# Changing an antibody against an Imm33 domain protein

The target is an immunity protein Imm33 domain-containing protein from Actinomycetes, possibly a single domain of it: MGTFDCIPRAGGCVVSKNVINGVAPVRWMVRHEPLNPMDNGWRVFSGIDTDEFIADPHNMAVVDYNTLCDIEPACIPVFALPAGSDIQLIIDDEGRRRWFDSNSGDELLF

The starting binder is an antibody Fv: VH: QITLKESGPTLVKPTQTLTLTCTFSGFKLLFGGIAISWIRQPPGKALEWLALIEYDDSTENNPSLKSRLTVTKDTSKNQVVLTMTNMDPVDTATYYCARARAQIGFNYWGQGTLVTVSS VL: DIQMTQSPSSLSTSVGDRVTITCRASQGIYLALAWYQQKPGKAPKLLIYEVAYLQSGVASRFSGSGSGTDFTFTISSLQPEDVATYFCQQRYSSHPTFGQGTKLEIK

Co-folded model of the target and the binder:
Amino acid sequence: MGTFDCIPRAGGCVVSKNVINGVAPVRWMVRHEPLNPMDNGWRVFSGIDTDEFIADPHNMAVVDYNTLCDIEPACIPVFALPAGSDIQLIIDDEGRRRWFDSNSGDELLF
Amino acid sequence: QITLKESGPTLVKPTQTLTLTCTFSGFKLLFGGIAISWIRQPPGKALEWLALIEYDDSTENNPSLKSRLTVTKDTSKNQVVLTMTNMDPVDTATYYCARARAQIGFNYWGQGTLVTVSS
Amino acid sequence: DIQMTQSPSSLSTSVGDRVTITCRASQGIYLALAWYQQKPGKAPKLLIYEVAYLQSGVASRFSGSGSGTDFTFTISSLQPEDVATYFCQQRYSSHPTFGQGTKLEIK
Repeated sequence: MGTFDCIPRAGGCVVSKNVINGVAPVRWMVRHEPLNPMDNGWRVFSGIDTDEFIADPHNMAVVDYNTLCDIEPACIPVFALPAGSDIQLIIDDEGRRRWFDSNSGDELLF
Repeated sequence: QITLKESGPTLVKPTQTLTLTCTFSGFKLLFGGIAISWIRQPPGKALEWLALIEYDDSTENNPSLKSRLTVTKDTSKNQVVLTMTNMDPVDTATYYCARARAQIGFNYWGQGTLVTVSS
Repeated sequence: DIQMTQSPSSLSTSVGDRVTITCRASQGIYLALAWYQQKPGKAPKLLIYEVAYLQSGVASRFSGSGSGTDFTFTISSLQPEDVATYFCQQRYSSHPTFGQGTKLEIK
């Protein structure tokens, strides 16, 4: 069992290499308008990513969204959120994943 | 709807201390990667970033203004306060507060307040 | 500090024309560049971030390109409501800096 390929044709997203390489977990995500048909608009970051780090495209990876979901299954239910979405992933002391809207602080329930 | 609004004096004498308040609504300052910045624009000139504050009271000041700037916040009032000491006529500008989002930039701005420094 | 130099300082052209504004950074900033529109007496409005992404609600006639030190902002077909000052901003360093702006007018 190595995949959570439960979203057919989910498209590509841009993910921090700190997440891809297991240096730090997913911490926040934003969804842009897609730049092309292969891009689903999701941009995914860790809590340690600085502006300088994010600015360098060599620190980012383009992956299938299902690859991101293999790393962090909590990304599955948020896939369908619209462009303009800005969300935070908080992992509590028991390892439970909870999503929050970055603006309101309201928890997102799925 | 996300809004920010600057308030404070519009006329300040040289050497006095300026205190401006940014009152914001439609969001809470709860997470890293989101900050409130102060930015000024002298008449007809470029914008100049002054300082920021984050949810955990972490701050950064423009090094060209050294220790003239202090930024604090009151989370219960949704307010951020800029204090700028030793005002001079060259500090005459429109002062803005703006919300910065990592990866994006200053995506929400207050309307600005003109502060004139003259004797 | 990273200096942002814009060209031209002002531009007068006709409705429907293509408009190009350039921005040069004094050092490499990779993709950490945004473009703003400012109308007289108003606060700036973010149009484009990370060189090429349109902010929500921004018309598709606006676009950006470039990387490193040289960046371009384009309006594909100028509209009357586009009369404004446009400026770039780097957010690579912890001290963001802005270009002086380009004033755009219609003939």

The site spans a group of target strands bearing Trp28, Val30, Arg43, Phe45, Gln88 and Phe100, a helical stretch including Asp51, Ile54 and Ala55, and loops carrying His32, Leu35, Ser102 and Asn103.

Binder residues are marked heavy or light, and numbering runs sequentially along each chain instead of following an antibody scheme. Each trial alters the parent sequence, meaning the best design so far, and is compared with it. All structures and outcomes here are computed, with no experiment behind them.

## Trial 1: heavy Ile34→Val and heavy Ala102→Gly

Say we engineer heavy Ile34→Val and heavy Ala102→Gly into the binder. Gain, loss, or no real change in binding? A large predicted loss.

In the parent sequence, heavy Ile34 rests against target Ser102 and heavy Ala102 against target Trp28. The variant cannot be placed reliably on the target, so its contacts are unknown. Both changes remove carbon from the interface, and glycine may loosen the CDR-H3 loop, but either change could be responsible.

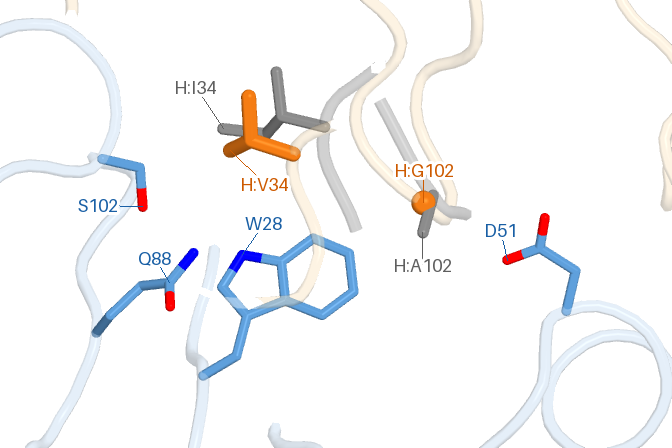
Heavy Ile34→Val and Ala102→Gly, with old side chains gray, new ones orange, and target Trp28, Asp51, Gln88 and Ser102 blue. Throughout, dashed lines are the polar contacts of just the one model drawn; the discussion ignores those that don't recur across predictions.

## Trial 2: light Tyr53→Ile

What does light Tyr53→Ile do to affinity for the target? Predicted affinity increases, and the change enters the parent sequence.

This CDR-L2 tyrosine lies against target His32 and Leu35 and hydrogen-bonds to target Arg43. Isoleucine gives up the bond but keeps the packing, while heavy Ile104 comes into contact with target His32. A compact nonpolar side chain may fit this patch better, and an exposed hydrogen bond can be worth little when water can replace it.

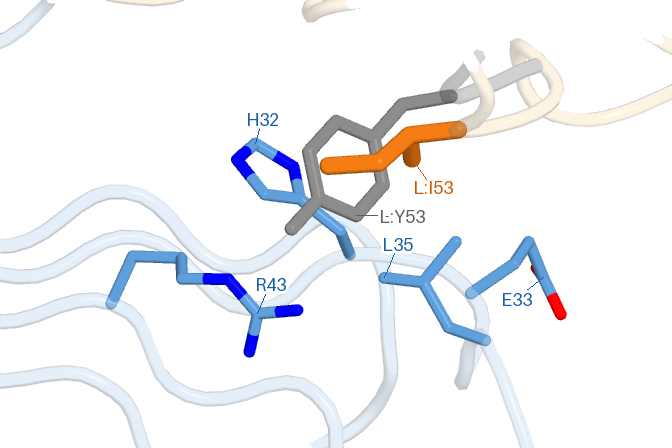
Light Tyr53→Ile beside target His32, Leu35 and Arg43.

## Trial 3: heavy Ala102→Leu

With heavy Ala102→Leu, does the binder become less sticky toward the target? Yes, it is predicted to be less sticky, so alanine stays.

Leucine keeps alanine's contact with target Trp28 and also reaches target Thr50, Asp51 and Ile54. Next door, heavy Gln103 gains a backbone hydrogen bond with target Asp51, but both it and heavy Ile104 lose hold of target His32. The added bulk may cost the neighbouring residues more than it contributes.

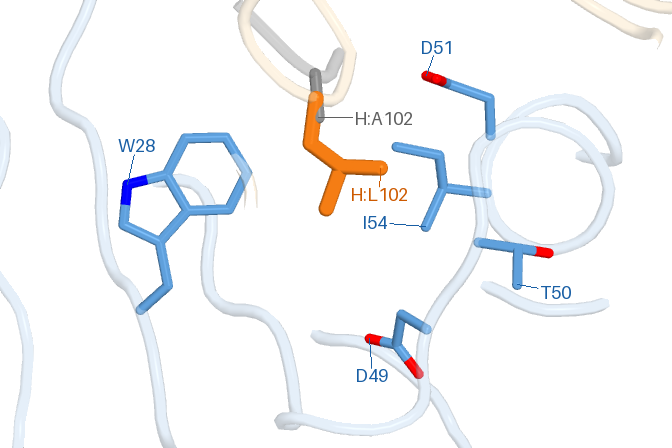
Heavy Ala102→Leu with target Trp28, Thr50, Asp51 and Ile54.

## Trial 4: heavy Gly32→Val and heavy Gln103→Phe

Up, down, or flat: binding after heavy Gly32→Val and heavy Gln103→Phe? Up, by prediction, and both changes are carried forward.

In CDR-H1, glycine only grazes target Gln88, whereas valine makes a backbone hydrogen bond with it and meets target Arg27 and Gly47. In CDR-H3, phenylalanine gives up glutamine's hold on target His32, keeps target Phe45 and Ile54, and adds target Trp28, Val30 and Arg43. This largely nonpolar pocket plausibly suits an aromatic ring, though the credit cannot be divided between the changes. The improvement comes even as light Leu31 loses its backbone bond with target Ala55.

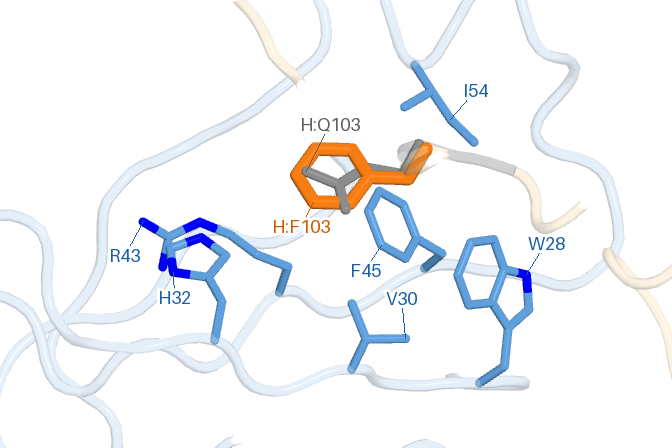
Heavy Gln103→Phe among target Trp28, Val30, His32, Arg43, Phe45 and Ile54.

## Trial 5: heavy Ala102→Leu

Assuming heavy Ala102→Leu is built into this new parent sequence, would the variant beat it at binding? Probably not; they are predicted to be about even, and alanine is kept.

Leucine again touches target Trp28 and adds target Asp51, with which heavy Phe103 gains a backbone hydrogen bond. This time there is no glutamine bond to target His32 to lose, which may be why the same change is now tolerated.

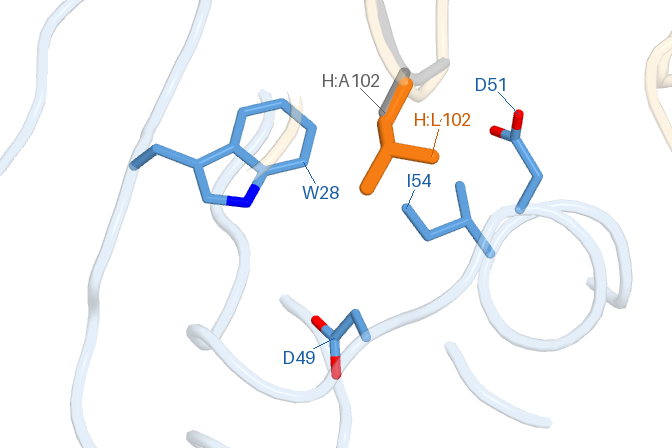
Heavy Ala102→Leu near target Trp28, Asp49, Asp51 and Ile54.

## Trial 6: light Tyr49→Thr

Suppose we make light Tyr49→Thr. Is that a gain, a loss, or no real change in binding? A predicted loss.

This framework tyrosine hydrogen-bonds to target His32 in the starting design but only brushes it in the parent sequence. Threonine has no lasting contact with the target. So faint a contact hardly explains the result; the ring may also support the nearby binding loops.

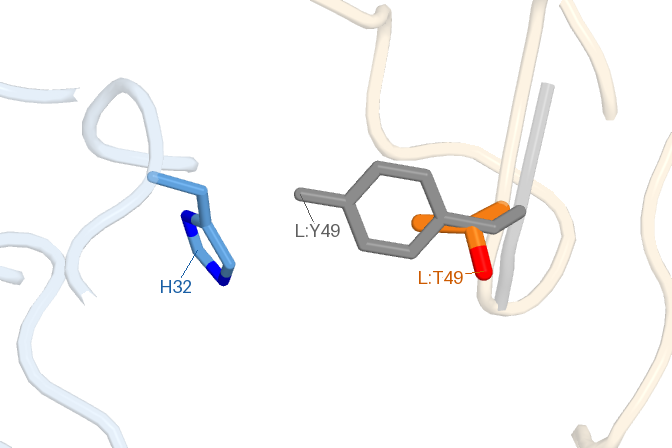
Light Tyr49→Thr next to target His32.

## Trial 7: heavy Phe27→Lys and heavy Phe103→Leu

How does affinity respond to heavy Phe27→Lys with heavy Phe103→Leu? Computed affinity decreases sharply.

Beforehand, heavy Phe27 leans on target Asn103, and heavy Phe103 fills the pocket around target Trp28 and Phe45. Afterwards, no trustworthy arrangement of the complex emerges. Losing either ring could matter, as could placing a charge where a nonpolar residue may anchor CDR-H1.

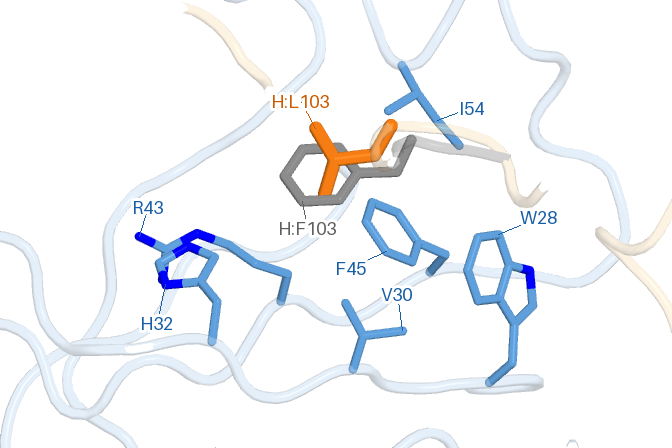
Heavy Phe103→Leu with target Trp28, Val30, Arg43, Phe45 and Ile54.

## Trial 8: heavy Ile34→Leu and light Ile53→Thr

Do heavy Ile34→Leu and light Ile53→Thr make the binder less sticky? Yes, less sticky as modelled.

Heavy Leu34 touches target Ser102 just as isoleucine does. Light Thr53 keeps target His32 but no longer reaches target Leu35. That points toward the smaller, more polar threonine as the cause, although leucine's different shape could contribute.

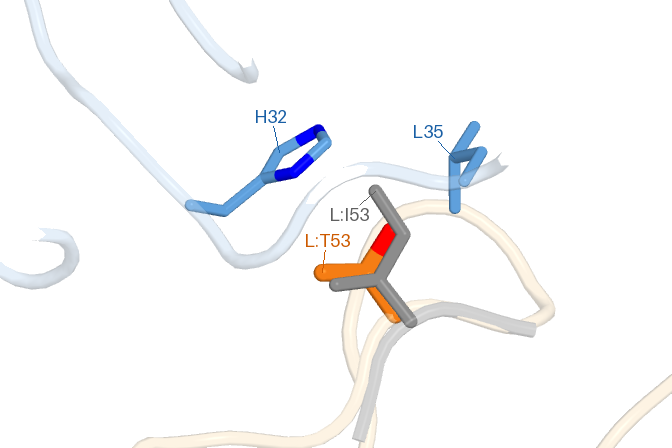
Light Ile53→Thr beside target His32 and Leu35.

## Trial 9: light Ala32→Gly and light His95→Pro

After light Ala32→Gly and light His95→Pro, is binding up, down, or flat? Predicted binding is up, and both changes join the parent sequence.

Before and after, light position 32 only skims target Ala55, and light position 95 has no persistent target contact. The differences lie elsewhere. Light Leu31 recovers its backbone bond with target Ala55, and heavy Phe103 gains contact with target His32 and a backbone bond with target Asp51. Meanwhile, light Tyr30 and Tyr92 lose hydrogen bonds to target Asp56 and Glu52, respectively. One or both changes may act indirectly, by letting the loops settle differently.

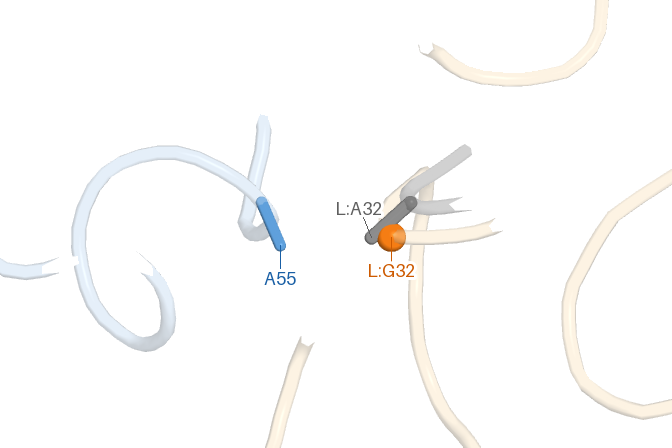
Light Ala32→Gly near target Ala55.

## Trial 10: light Ile53→Met and light Tyr92→Glu

Would a variant with light Ile53→Met and light Tyr92→Glu beat the parent sequence at binding? Probably not; it is expected to fall far short.

Light Ile53 covers target His32 and Leu35, while light Tyr92 lies on target Glu52 and Ala55. The variant yields no dependable bound structure. Glutamate could be repelled by target Asp51 and Glu52, but a cost from the flexible methionine cannot be excluded.

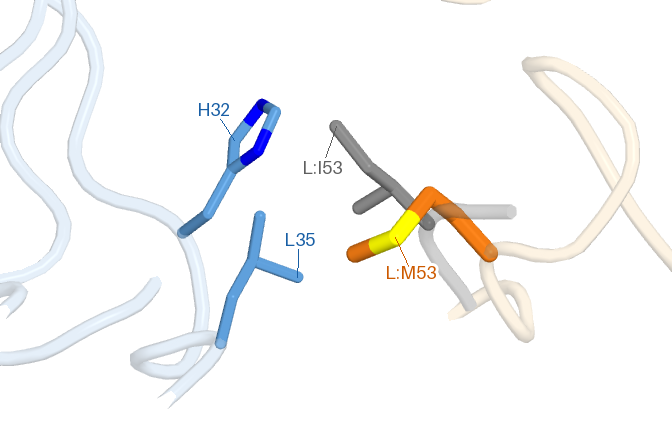
Light Ile53→Met with target His32 and Leu35.

## Trial 11: heavy Ala102→Pro and heavy Phe103→Leu

Say we introduce heavy Ala102→Pro and heavy Phe103→Leu. Gain, loss, or no real change? A large loss in predicted binding.

Proline preserves the contact with target Trp28. Leucine, however, touches only target Ile54, giving up the rest of phenylalanine's pocket and the backbone bond with target Asp51. An underfilled pocket is a likely cause, though proline may also constrain the loop unfavorably.

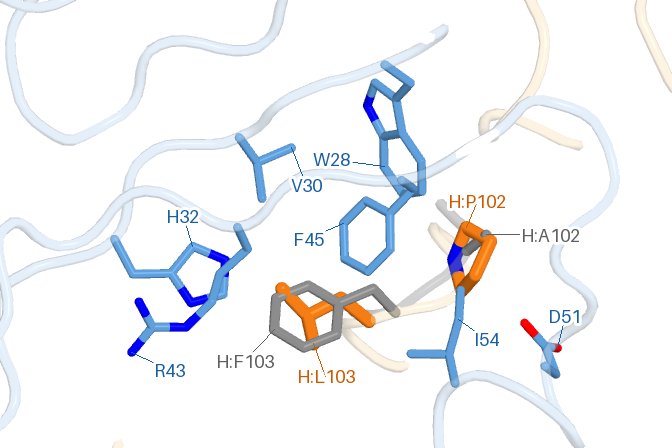
Heavy Ala102→Pro and Phe103→Leu among target Trp28, Phe45, Asp51 and Ile54.

## Trial 12: light Ile53→Tyr and light Tyr92→Leu

What is the effect on affinity of light Ile53→Tyr with light Tyr92→Leu? Modelled affinity decreases.

The restored tyrosine keeps target His32 and Leu35 and bonds to target Arg43 again, but heavy Phe103 loses touch with target His32. Light Leu92 retains target Glu52 and lets go of target Ala55. The result agrees with the earlier preference for isoleucine, although reduced packing at light position 92 could also account for it.

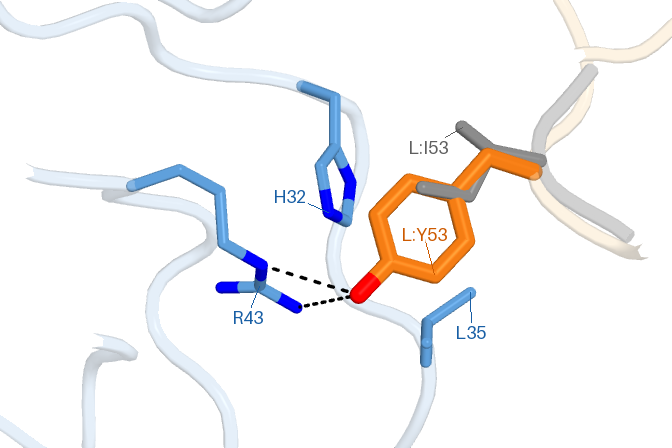
Light Ile53→Tyr beside target His32, Leu35 and Arg43.

## Trial 13: light Ile29→Leu and light Tyr49→Ser

Is the binder less sticky with light Ile29→Leu and light Tyr49→Ser? Yes, according to the prediction.

Either residue at light position 29 scarcely reaches target Ala55, and serine loses tyrosine's faint touch on target His32. Elsewhere, light Ile53 parts from target Leu35 and heavy Phe103 loses its backbone bond with target Asp51, though light Tyr92 gains a bond to target Glu52. This fits a supporting role for light Tyr49 without isolating it.

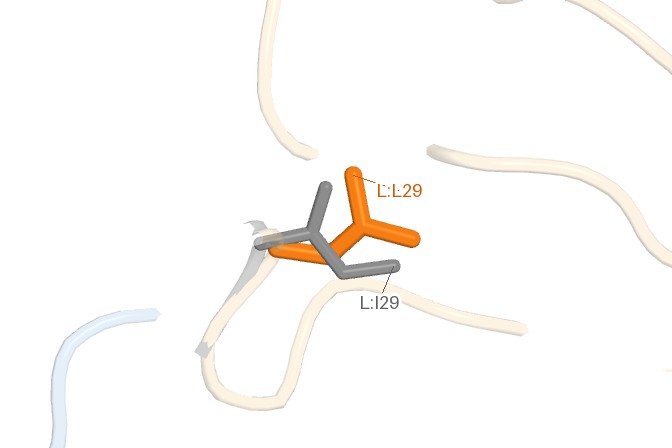
Light Ile29→Leu, with no target residue near enough to be drawn.

## Trial 14: heavy Phe31→Pro and light Ile53→Gln

Up, down, or flat: binding with heavy Phe31→Pro and light Ile53→Gln? Down, as computed.

Heavy Phe31 spreads across target Gln88, Phe100, Ser102 and Gly105, whereas proline merely grazes target Arg27 and Gln88. Heavy Leu30 takes over part of that surface. Light Gln53 keeps isoleucine's packing and adds a hydrogen bond to target His32, so the missing ring seems the likelier cause.

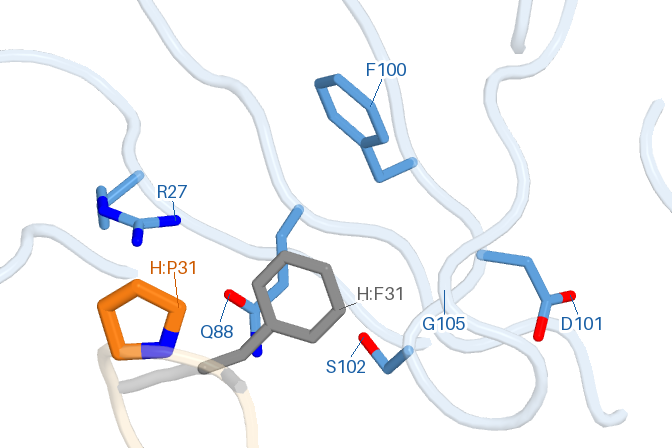
Heavy Phe31→Pro with target Arg27, Gln88, Phe100, Ser102 and Gly105.

## Trial 15: heavy Phe103→Ile and light Glu50→Leu

If we build heavy Phe103→Ile with light Glu50→Leu, does it outbind the parent sequence? Probably not; the prediction puts it far behind.

Isoleucine holds target Trp28, Phe45 and Ile54 and the backbone bond with target Asp51, but misses target Val30, His32 and Arg43. Light Leu50 loses glutamate's marginal contact with target Ile54 and Ala55. The pocket appears to need reach as well as nonpolar character, though removing the light-chain charge may also matter.

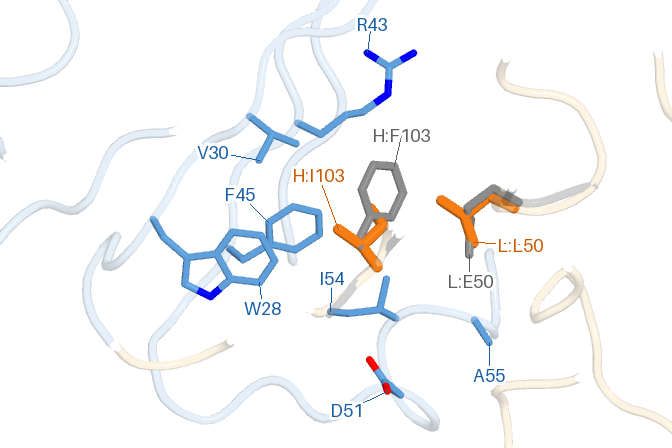
Heavy Phe103→Ile and light Glu50→Leu with target Trp28, Val30, Arg43, Phe45, Ile54 and Ala55.

## Trial 16: heavy Phe31→Trp and heavy Phe103→Val

Suppose we combine heavy Phe31→Trp and heavy Phe103→Val. Gain, loss, or no real change in binding? A predicted loss.

Tryptophan trades target Gly105 for target Ile90 and hydrogen-bonds to the backbone of target Ser102. Valine keeps only target Trp28, Phe45 and Ile54, without the bond to target Asp51. The partly empty pocket probably outweighs anything the larger ring offers.

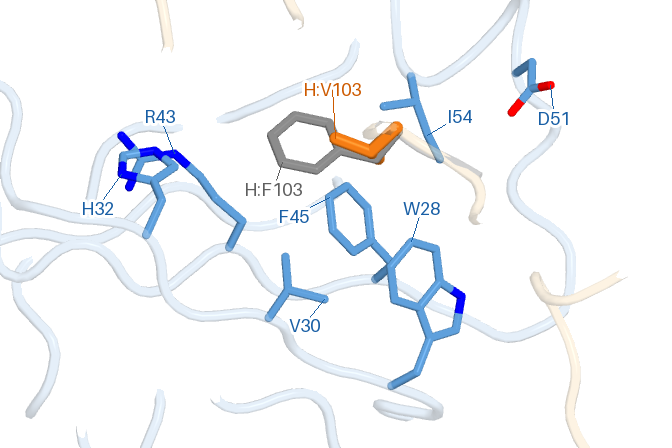
Heavy Phe103→Val among target Trp28, Val30, His32, Arg43, Phe45 and Ile54.

## Trial 17: heavy Val32→Gly and heavy Phe103→Ile

How do heavy Val32→Gly and heavy Phe103→Ile affect affinity? Predicted affinity decreases greatly.

Glycine surrenders valine's packing against target Arg27 and Gly47 and its backbone bond with target Gln88. Isoleucine reaches only target Trp28, Phe45 and Ile54. Both heavy loops thus lose contact at once, which may explain the size of the drop.

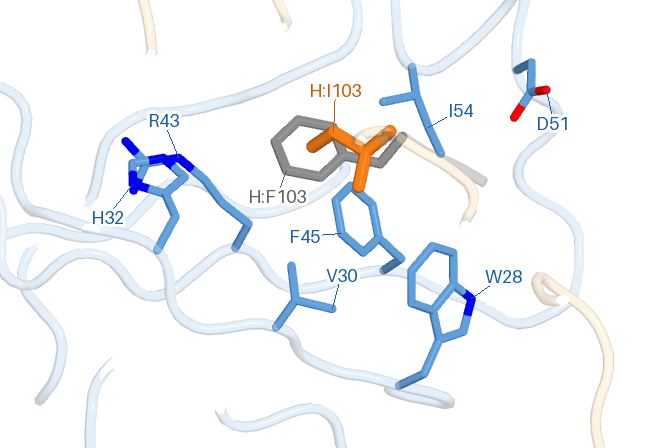
Heavy Phe103→Ile with target Trp28, Val30, His32, Arg43, Phe45 and Ile54.

## Trial 18: heavy Phe31→Tyr

With heavy Phe31→Tyr, does the binder become less sticky? No, it is predicted to be about equally sticky, and phenylalanine stays.

Tyrosine covers the same target Gln88, Phe100, Ser102 and Gly105 and also touches target Ile90. Its hydroxyl forms no hydrogen bond with the target, suggesting that the shared ring does the useful work.

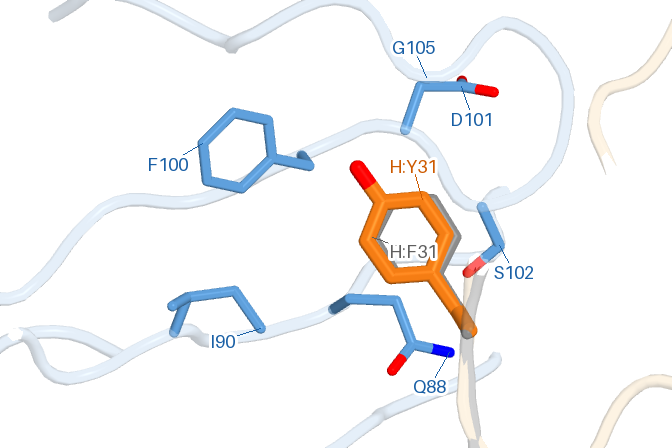
Heavy Phe31→Tyr beside target Gln88, Ile90, Phe100, Ser102 and Gly105.

## The resulting design

The best design overall comes from trial 9 and is predicted to bind far better than the start. It carries heavy Gly32→Val and Gln103→Phe, together with light Ala32→Gly, Tyr53→Ile and His95→Pro.

Its sequence is: VH: QITLKESGPTLVKPTQTLTLTCTFSGFKLLFVGIAISWIRQPPGKALEWLALIEYDDSTENNPSLKSRLTVTKDTSKNQVVLTMTNMDPVDTATYYCARARAFIGFNYWGQGTLVTVSS VL: DIQMTQSPSSLSTSVGDRVTITCRASQGIYLGLAWYQQKPGKAPKLLIYEVAILQSGVASRFSGSGSGTDFTFTISSLQPEDVATYFCQQRYSSPPTFGQGTKLEIK

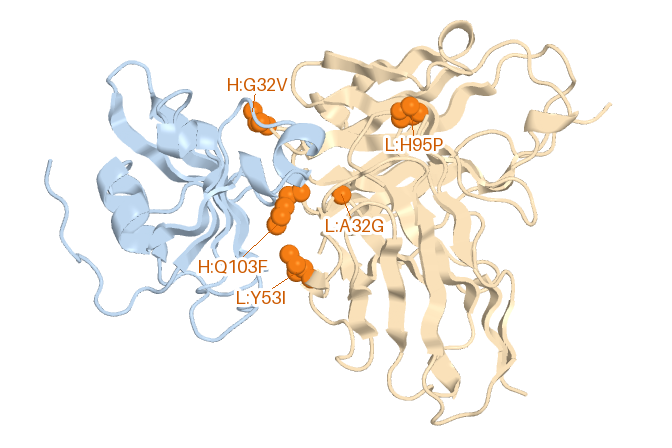
The whole final complex, with the target pale blue, the binder pale orange, and side chains that differ from the start as orange spheres.

## What this target wants from a binder

The predictions favor phenylalanine at heavy 103, spanning the pocket of target Trp28, Val30, His32, Arg43, Phe45 and Ile54. Every variant with leucine, isoleucine or valine there fares worse, although each also carries another change. In CDR-H1, they favor an aromatic ring at heavy 31, either phenylalanine or tyrosine, alongside valine at heavy 32. Alanine is enough at heavy 102.

On the light chain, they favor nonpolar isoleucine at 53 against target His32 and Leu35, and tyrosine at 49 and probably at 92. Glycine at light 32 and proline at light 95 are favored as a pair. The modelled interface also keeps salt bridges from heavy Arg101 to target Asp86 and from light Arg91 to target Asp51, plus hydrogen bonds from heavy Lys28 and Arg99 to target Asn103, though no trial changes these residues.

The predictions argue against replacing the interface's aromatic rings at heavy 31, heavy 103 and light 49 with smaller side chains. More tentatively, they discourage glycine or proline at heavy 102 and an acidic residue facing target Glu52. They also suggest judging an added contact by what its neighbours give up to make room for it.